The binder covers a mostly helical surface of the heme utilization protein HutZ from Cerasicoccus, where small alanines lie among charged side chains, bordered by loops and strands.

Target sequence: MPEIDNTIAATEADFAKLIANTRSLMLATAGKSPTPESSYVPYIRDEQGAFYIFVSEMARHTINLRGGNPASIMIIEDEADAVQIFARRRATFTCQPEEIARDSEECTMRLDAFRARFGGMIDTLAGMSDFHLIKLTPTSGRVVLGFAAAFRVTGDNWDQLEQRVATGAKGHR

Starting nanobody: QVQLQESGGGLVQAGGSLRLSCAASGSFDDDFVMTWYRQAPGKQREWVATMLGVPRAAYASSVEGRFTLSRDNAKNTVYLQMNSLKPEDTAVYYCNLSIPIKDYWGQGTQVTVSS

The predicted pose of the binder on its target:
Amino acid sequence: MPEIDNTIAATEADFAKLIANTRSLMLATAGKSPTPESSYVPYIRDEQGAFYIFVSEMARHTINLRGGNPASIMIIEDEADAVQIFARRRATFTCQPEEIARDSEECTMRLDAFRARFGGMIDTLAGMSDFHLIKLTPTSGRVVLGFAAAFRVTGDNWDQLEQRVATGAKGHR
Amino acid sequence: QVQLQESGGGLVQAGGSLRLSCAASGSFDDDFVMTWYRQAPGKQREWVATMLGVPRAAYASSVEGRFTLSRDNAKNTVYLQMNSLKPEDTAVYYCNLSIPIKDYWGQGTQVTVSS
């Protein structure tokens, strides 16, 4: 009899591949007004599951993030790769933003990672005083990997999945 | 530009062991995921194991406890240690590398387990 843990393991592998294949995230933010702003940004991720973005003051999402309000992010497979358009593979996180100081050792380390992923354009942006490194720390997460395949993201590193099916009525009332 | 080289396949008696290697070369991000799949004749390709992080890995139920992934980051190489092999493990084993934008596939390495 197959164990439920093995199904979760395959799904965790699919989740890891989705993240590995995707270089940008969709971002939803709000300022003092509750009107949402949707946008997208390139990102990197650390081993604890936090996301980092390097963003201009000229973008409304940067203004909103620097205001400290929570943000929602979505990492979603390309539409062309979707087996079923109604159930595109995607992960969504609610995150708390935190600005990382430009002159810190952490900012230097993260910008090196950005350069490794995105190339020399990062050096150009880093030379502009209006770009800010923002850390987005998850506070909740969900992943959908197909019809009726929705999971809650768990674990200290935001890389584990807990089944969120109809049979889970006990915990989801 | 990115190439995957599988090695280590072959013929082995049931109960035996093999170690497969998948070496990645070329220019790509350090933040990558490597996965092993296998395909027996006349069957669909099935997932075997994924290296989620060192040492964390995920395994298909049919191989859990018998197969172990490991990674040598200095060589961009992932190893699949296959123990207690069964005839049902006979397949072509494929390595898959997931990086931004696309996956890359190796050409496969044959594993044959005789009874």

Numbering is sequential along each chain, not by an antibody scheme, and all replacements are in the binder. Every structure and change in binding is computed, and none is confirmed by measurement.

## Candidate 1

T35N/L52F changes Thr35 in CDR1, which grazes the target's Lys17, and Leu52 in CDR2, which grazes Glu12, Ala13 and Ala16. Introducing it is predicted to lower binding. No reliable pose emerges, though phenylalanine may be too bulky beside the helix.

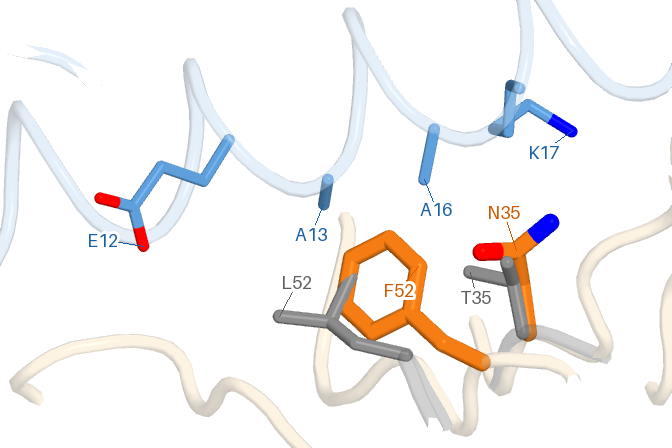
T35N/L52F overlaid on the earlier pose near Glu12, Ala13, Ala16 and Lys17, with old side chains gray, new ones orange and target residues blue. These views use one predicted model apiece and draw its polar contacts as dashes; the text goes by what most predictions agree on, which may be fewer bonds.

## Candidate 2

D31E/P100S alters Asp31 in CDR1, salt-bridged to the target's Arg117, and Pro100 in CDR3, resting against Arg23. This variant is a weaker predicted binder than the running best. Its placement is uncertain. Since glutamate keeps the charge, its extra length or the loss of proline's rigidity may be responsible.

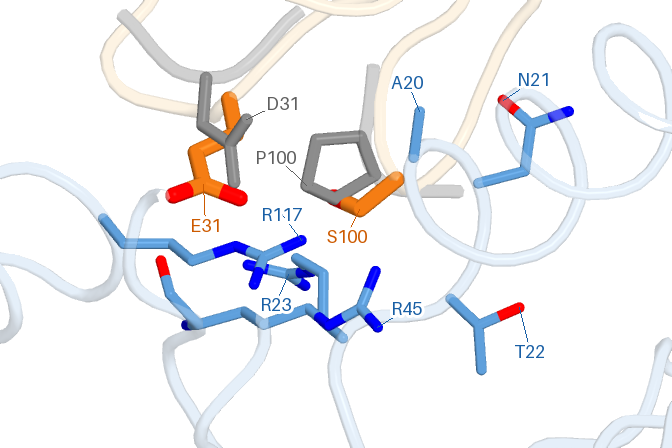
D31E/P100S near the target's Arg23 and Arg117.

## Candidate 3

D29N/T35N neutralizes Asp29 in CDR1, which lies against the target's Arg117 in a salt bridge, and again replaces Thr35 beside Lys17. The pair makes the modelled binding worse, with no dependable pose. Both candidates containing Asn35 fare poorly, casting suspicion on it without isolating it.

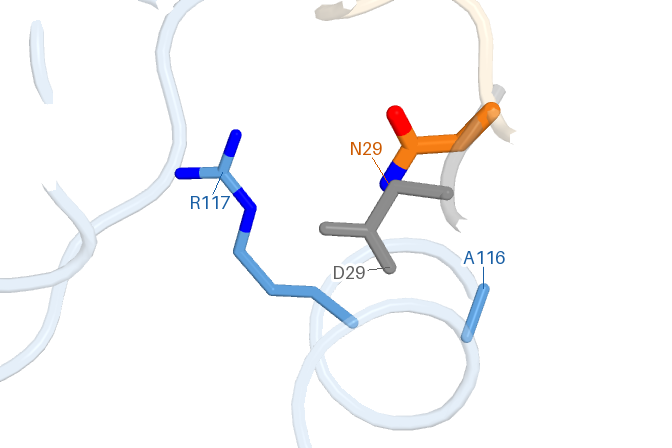
D29N overlaid on the earlier pose near the target's Ala116 and Arg117.

## Candidate 4

D29I/A58R replaces the same Asp29 along with Ala58 in CDR2, which touches the target's Ala9. The variant is a keeper, predicted to bind better, and becomes the running best.

Ile29 makes no lasting contact, so the Asp29 salt bridge appears dispensable. Arg58 keeps the Ala9 contact and reaches Glu12 to form a salt bridge, while the binder's Arg56 settles against Asn157. A long, positive side chain plausibly suits this acidic patch, although the replacements are not tested separately.

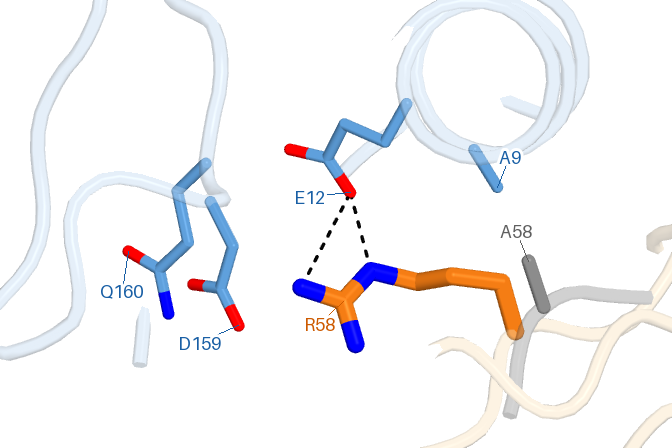
A58R near the target's Ala9, Glu12 and Asp159.

## Candidate 5

D31M/I99L changes Asp31, now only brushing the target's Arg117, and Ile99 in CDR3, which makes a backbone hydrogen bond to Asn21. Introducing it is expected to raise binding, and both replacements carry forward.

Met31 lies against the target's Ile44 and Arg117, Leu99 retains the Asn21 bond, and the binder's Arg56 gains a hydrogen bond to the backbone of Glu47. Flexible, nonpolar methionine may suit isoleucine and arginine's hydrocarbon stem better than aspartate does.

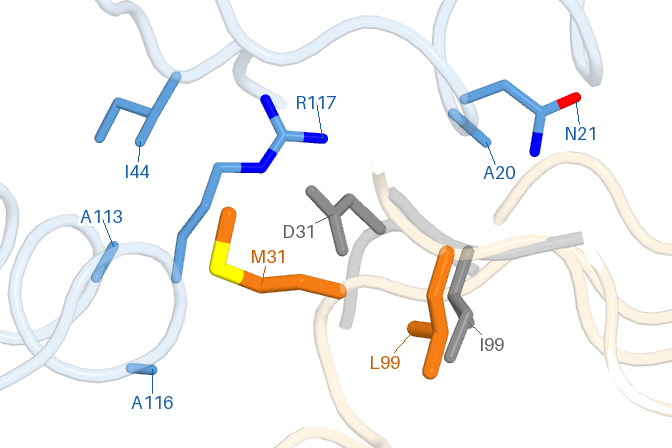
D31M/I99L near the target's Asn21, Ile44 and Arg117.

## Candidate 6

L52H/G53L alters CDR2, where Leu52 now leans on the target's Asp159 and Gly53 skims Glu47. This variant is a far weaker predicted binder than the running best and cannot be placed reliably. Position 52 may disfavor rings, or the loop may need glycine's backbone freedom.

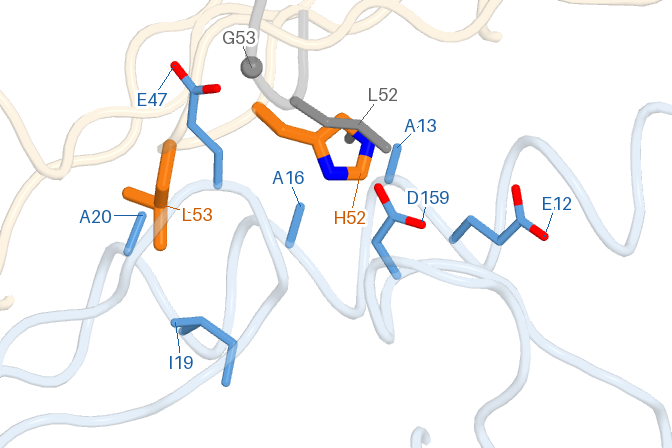
L52H/G53L near the target's Glu12, Glu47 and Asp159.

## Candidate 7

L99H/P100E replaces Leu99, backbone-bonded to the target's Asn21, and Pro100, against Arg23. The pair makes the computed binding much worse.

His99 keeps its bond, and Glu100 still meets Arg23 while adding a backbone-to-backbone hydrogen bond with Ala20. However, the binder's Ile101 loses its backbone pairing with Asn21. Removing proline may shift the loop, so an added bond need not mean a better fit.

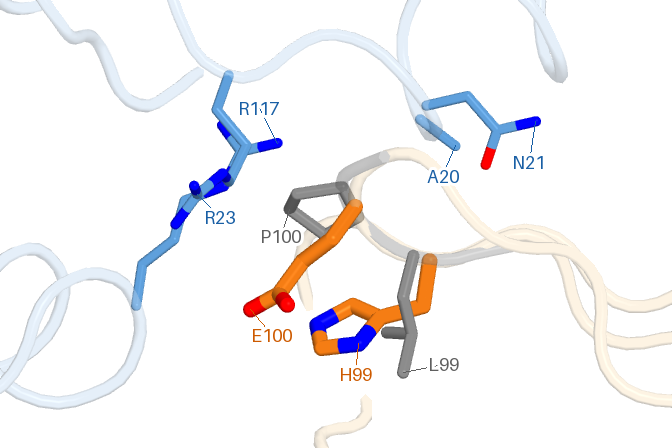
L99H/P100E near the target's Ala20, Asn21 and Arg23.

## Candidate 8

Y59I/K102I changes Tyr59 in CDR2 and Lys102 in CDR3, which only skim the target's Ala9 and Asn21, respectively. The variant is dropped, with far worse predicted binding. Both isoleucines remain peripheral, while the binder's Arg56 loses a salt bridge with the target's Glu47. The effect may be indirect, as the contacts hardly explain its size.

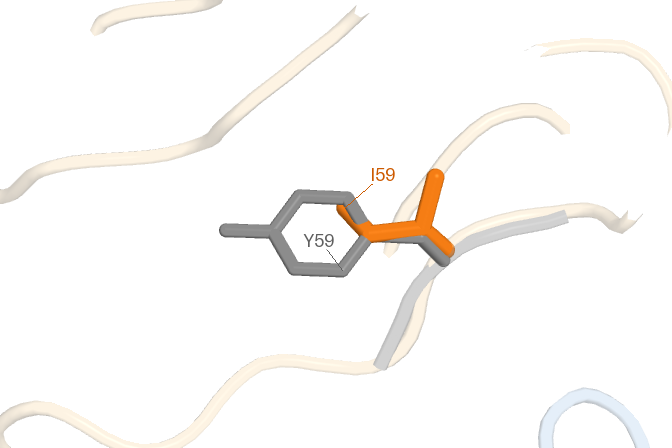
Y59I, with no target residue close enough to be drawn.

## Candidate 9

M31E/S98F replaces Met31, against the target's Ile44 and Arg117, and Ser98 in CDR3, hydrogen-bonded to Lys17. Introducing it is predicted to lower binding sharply. The pose is unresolved, but phenylalanine lacks serine's hydroxyl, and glutamate puts charge where a nonpolar contact was.

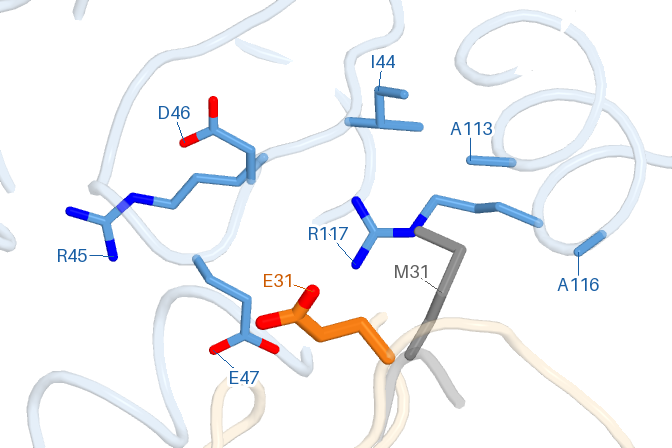
M31E overlaid on the earlier pose near the target's Ile44 and Arg117.

## Candidate 10

S98F/L99F puts aromatic rings in place of Ser98 and Leu99, the partners of the target's Lys17 and Asn21. This variant is a much weaker modelled binder than the running best, without a trustworthy pose. Adjacent rings may crowd the loop where it meets the helix.

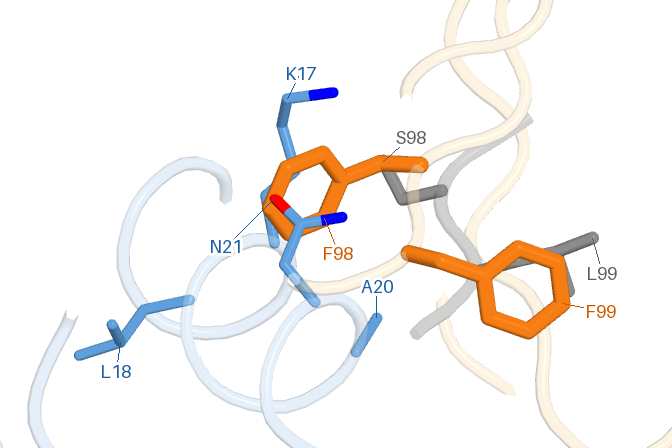
S98F/L99F overlaid on the earlier pose near the target's Lys17 and Asn21.

## Candidate 11

R58H/D103T changes Arg58, which now forms salt bridges with the target's Glu12 and Asp159 and also bonds to the Asp159 backbone. It also changes Asp103 in CDR3, salt-bridged to Lys17 and hydrogen-bonded to Asn21. The pair makes the predicted binding far worse, and no clear pose remains. Shorter, mostly neutral histidine and uncharged threonine probably sacrifice charge pairing in both regions.

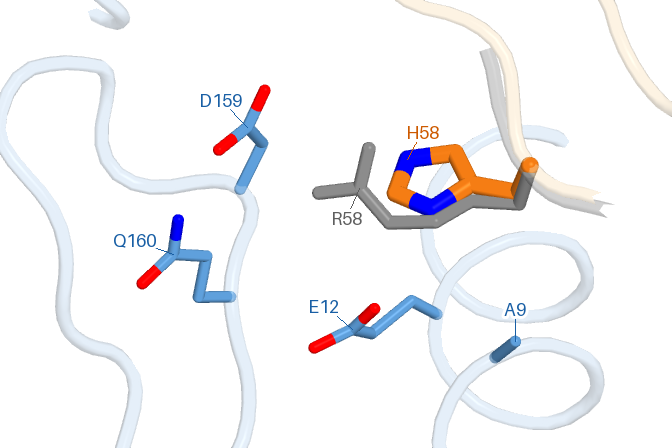
R58H overlaid on the earlier pose near the target's Glu12 and Asp159.

## Candidate 12

R56Q/P100Y replaces Pro100, against the target's Arg23, and Arg56 in CDR2, which touches Asn157 and forms salt bridges with Glu47 and Asp159. The variant is dropped because its computed binding is much worse. Its placement is doubtful. Glutamine cannot balance the acidic patch, and tyrosine may disturb the loop that proline shapes.

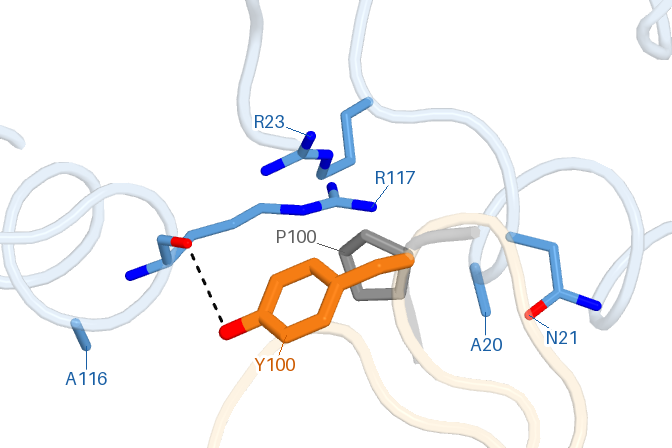
P100Y near the target's Asn21 and Arg23.

## Candidate 13

S98Q/K102T alters Ser98, bonded to the target's Lys17, and Lys102, at the fringe of Asn21. Introducing it is expected to lower binding greatly, and it yields no credible pose. Glutamine can hydrogen-bond, so its poor showing alongside phenylalanine's suggests that small size matters at 98, though Thr102 may contribute.

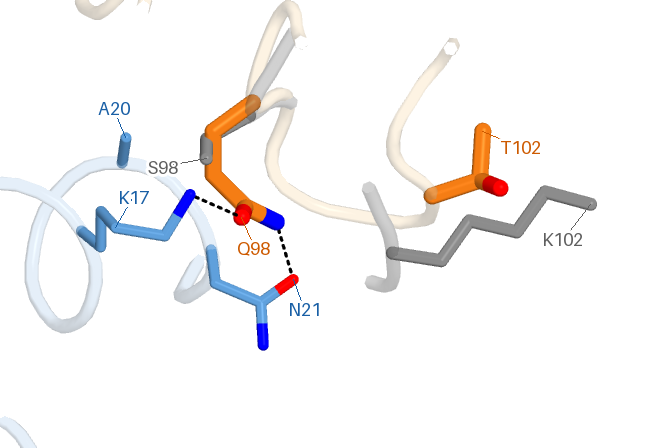
S98Q/K102T near the target's Lys17 and Asn21.

## Candidate 14

R56E/I101V reverses the charge of Arg56, partner of the target's Glu47 and Asp159, and trims Ile101 in CDR3, which pairs backbones with Asn21 and touches Arg23. This variant is a far weaker predicted binder than the running best. The pose is uncertain, but repulsion between Glu56 and the target's acids is a likely cause.

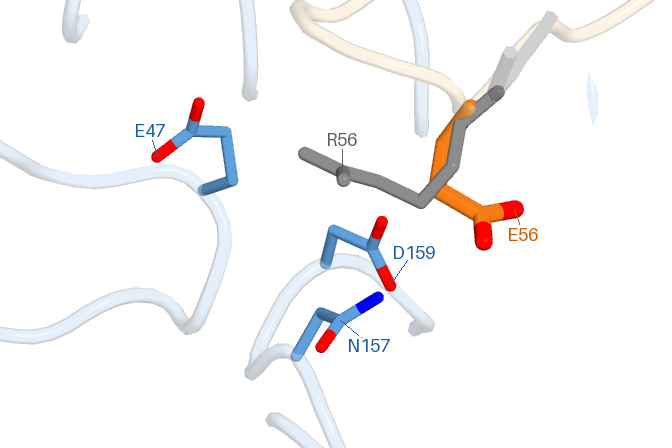
R56E near the target's Glu47, Asn157 and Asp159.

## Candidate 15

Y59L/D103Q changes Tyr59, grazing the target's Ala9, and Asp103, partner of Lys17 and Asn21. The pair makes the modelled binding much worse, leaving no reliable pose. Glutamine, like threonine, cannot form the Lys17 salt bridge, though losing Tyr59 also accompanied an earlier decline.

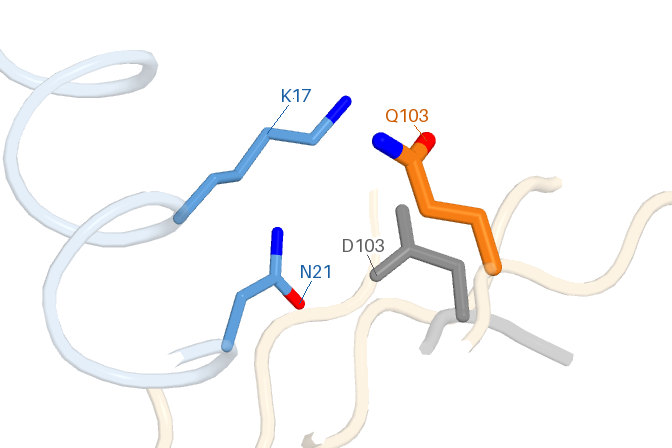
D103Q near the target's Lys17 and Asn21.

## Candidate 16

T50N/G53Y replaces two CDR2 residues: Thr50, against the target's Ala13, and Gly53, skimming Glu47. The variant is dropped, with far poorer predicted binding and an unsettled pose. Asparagine may be too polar for the alanine surface, and tyrosine, like leucine, may be too large at 53.

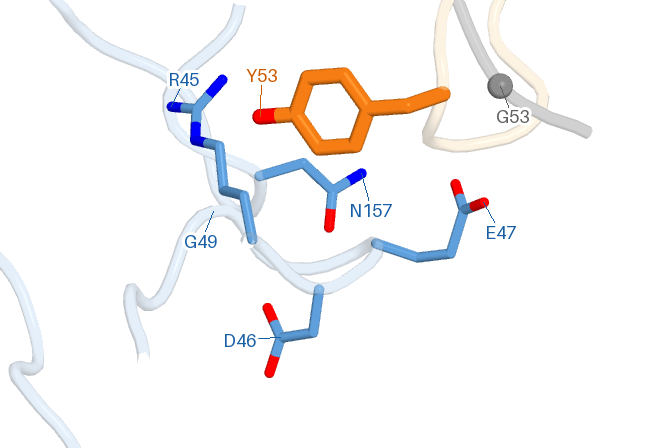
G53Y overlaid on the earlier pose near the target's Glu47 and Asn157.

## Candidate 17

T50W/P100S changes Thr50 and Pro100, which rest on the target's Ala13 and Arg23. Introducing it is predicted to lower binding steeply. No dependable pose is found. Tryptophan may overfill the space beside the helix, and every candidate lacking Pro100 has fared worse.

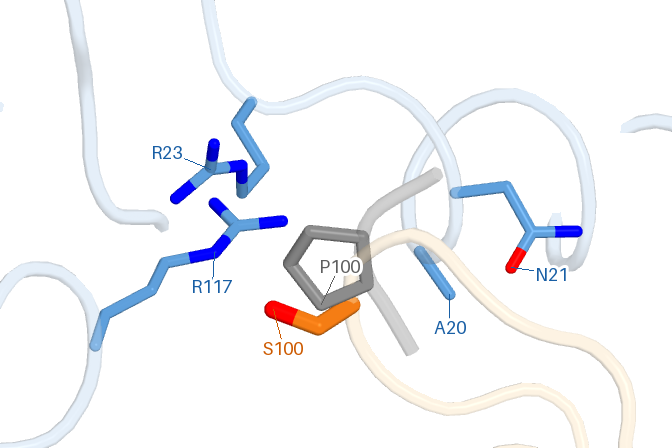
P100S near the target's Asn21 and Arg23.

## Candidate 18

V54P/I101G replaces Val54 in CDR2, which brushes the target's Glu47, and Ile101, which meets Asn21 and Arg23. This variant is a stronger predicted binder than the running best and takes its place.

Pro54 stays peripheral, while Gly101 gives up the Arg23 contact but keeps the backbone pairing with Asn21. The contacts do not explain the gain. Proline may steady CDR2, or glycine may relax CDR3.

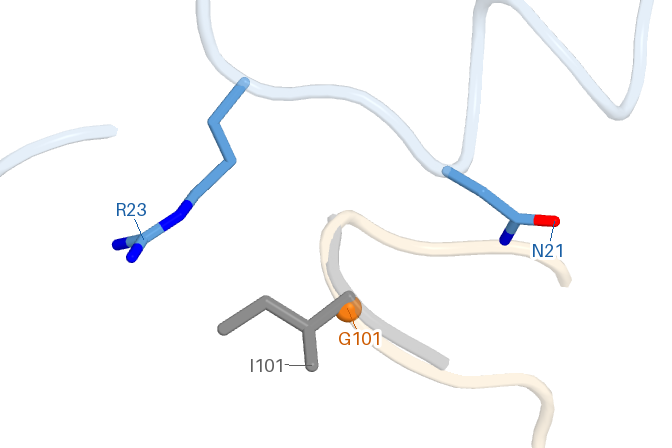
I101G near the target's Asn21 and Arg23.

## What the target wants

The best design overall carries D29I/D31M/V54P/A58R/I99L/I101G. It is predicted to bind far better than the start, with moderate confidence in the modelled interface.

Final sequence: QVQLQESGGGLVQAGGSLRLSCAASGSFIDMFVMTWYRQAPGKQREWVATMLGPPRARYASSVEGRFTLSRDNAKNTVYLQMNSLKPEDTAVYYCNLSLPGKDYWGQGTQVTVSS

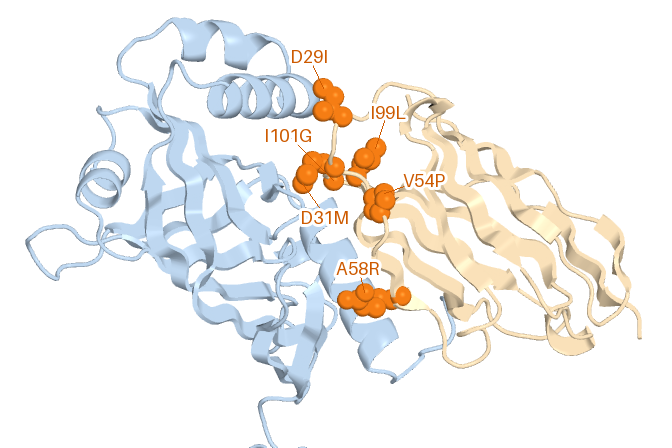
The final complex, with the target pale blue, the binder pale orange and side chains that differ from the start as orange spheres.

The predictions favor long, positive side chains at binder positions 56 and 58, facing the target's Glu12 and Asp159. Across the helix, they favor close packing: the binder's Val33 meets Ala16 and Ala20, Thr50 meets Ala13, and framework Trp47 covers Asp5, Ala9, Ala10 and Ala13. Leu52 lies against Asp159.

In CDR3, they favor polar Asn96, small Ser98 and acidic Asp103 around the target's Lys17. Asp103 and the backbones of Leu99 and Gly101 engage Asn21, while Pro100 rests on Arg23. Acids at binder positions 29 and 31 seem unnecessary, and even Met31 is absent from the final contacts. The binder's Glu46 sits near the target's Glu3, a possible repulsion left untested.

Because replacements always come in pairs, each preference remains an inference. The predictions argue against bulky additions at 50, 52, 53 and 98, against losing Tyr59 or Pro100, and against removing the charges at 56, 58 and 103.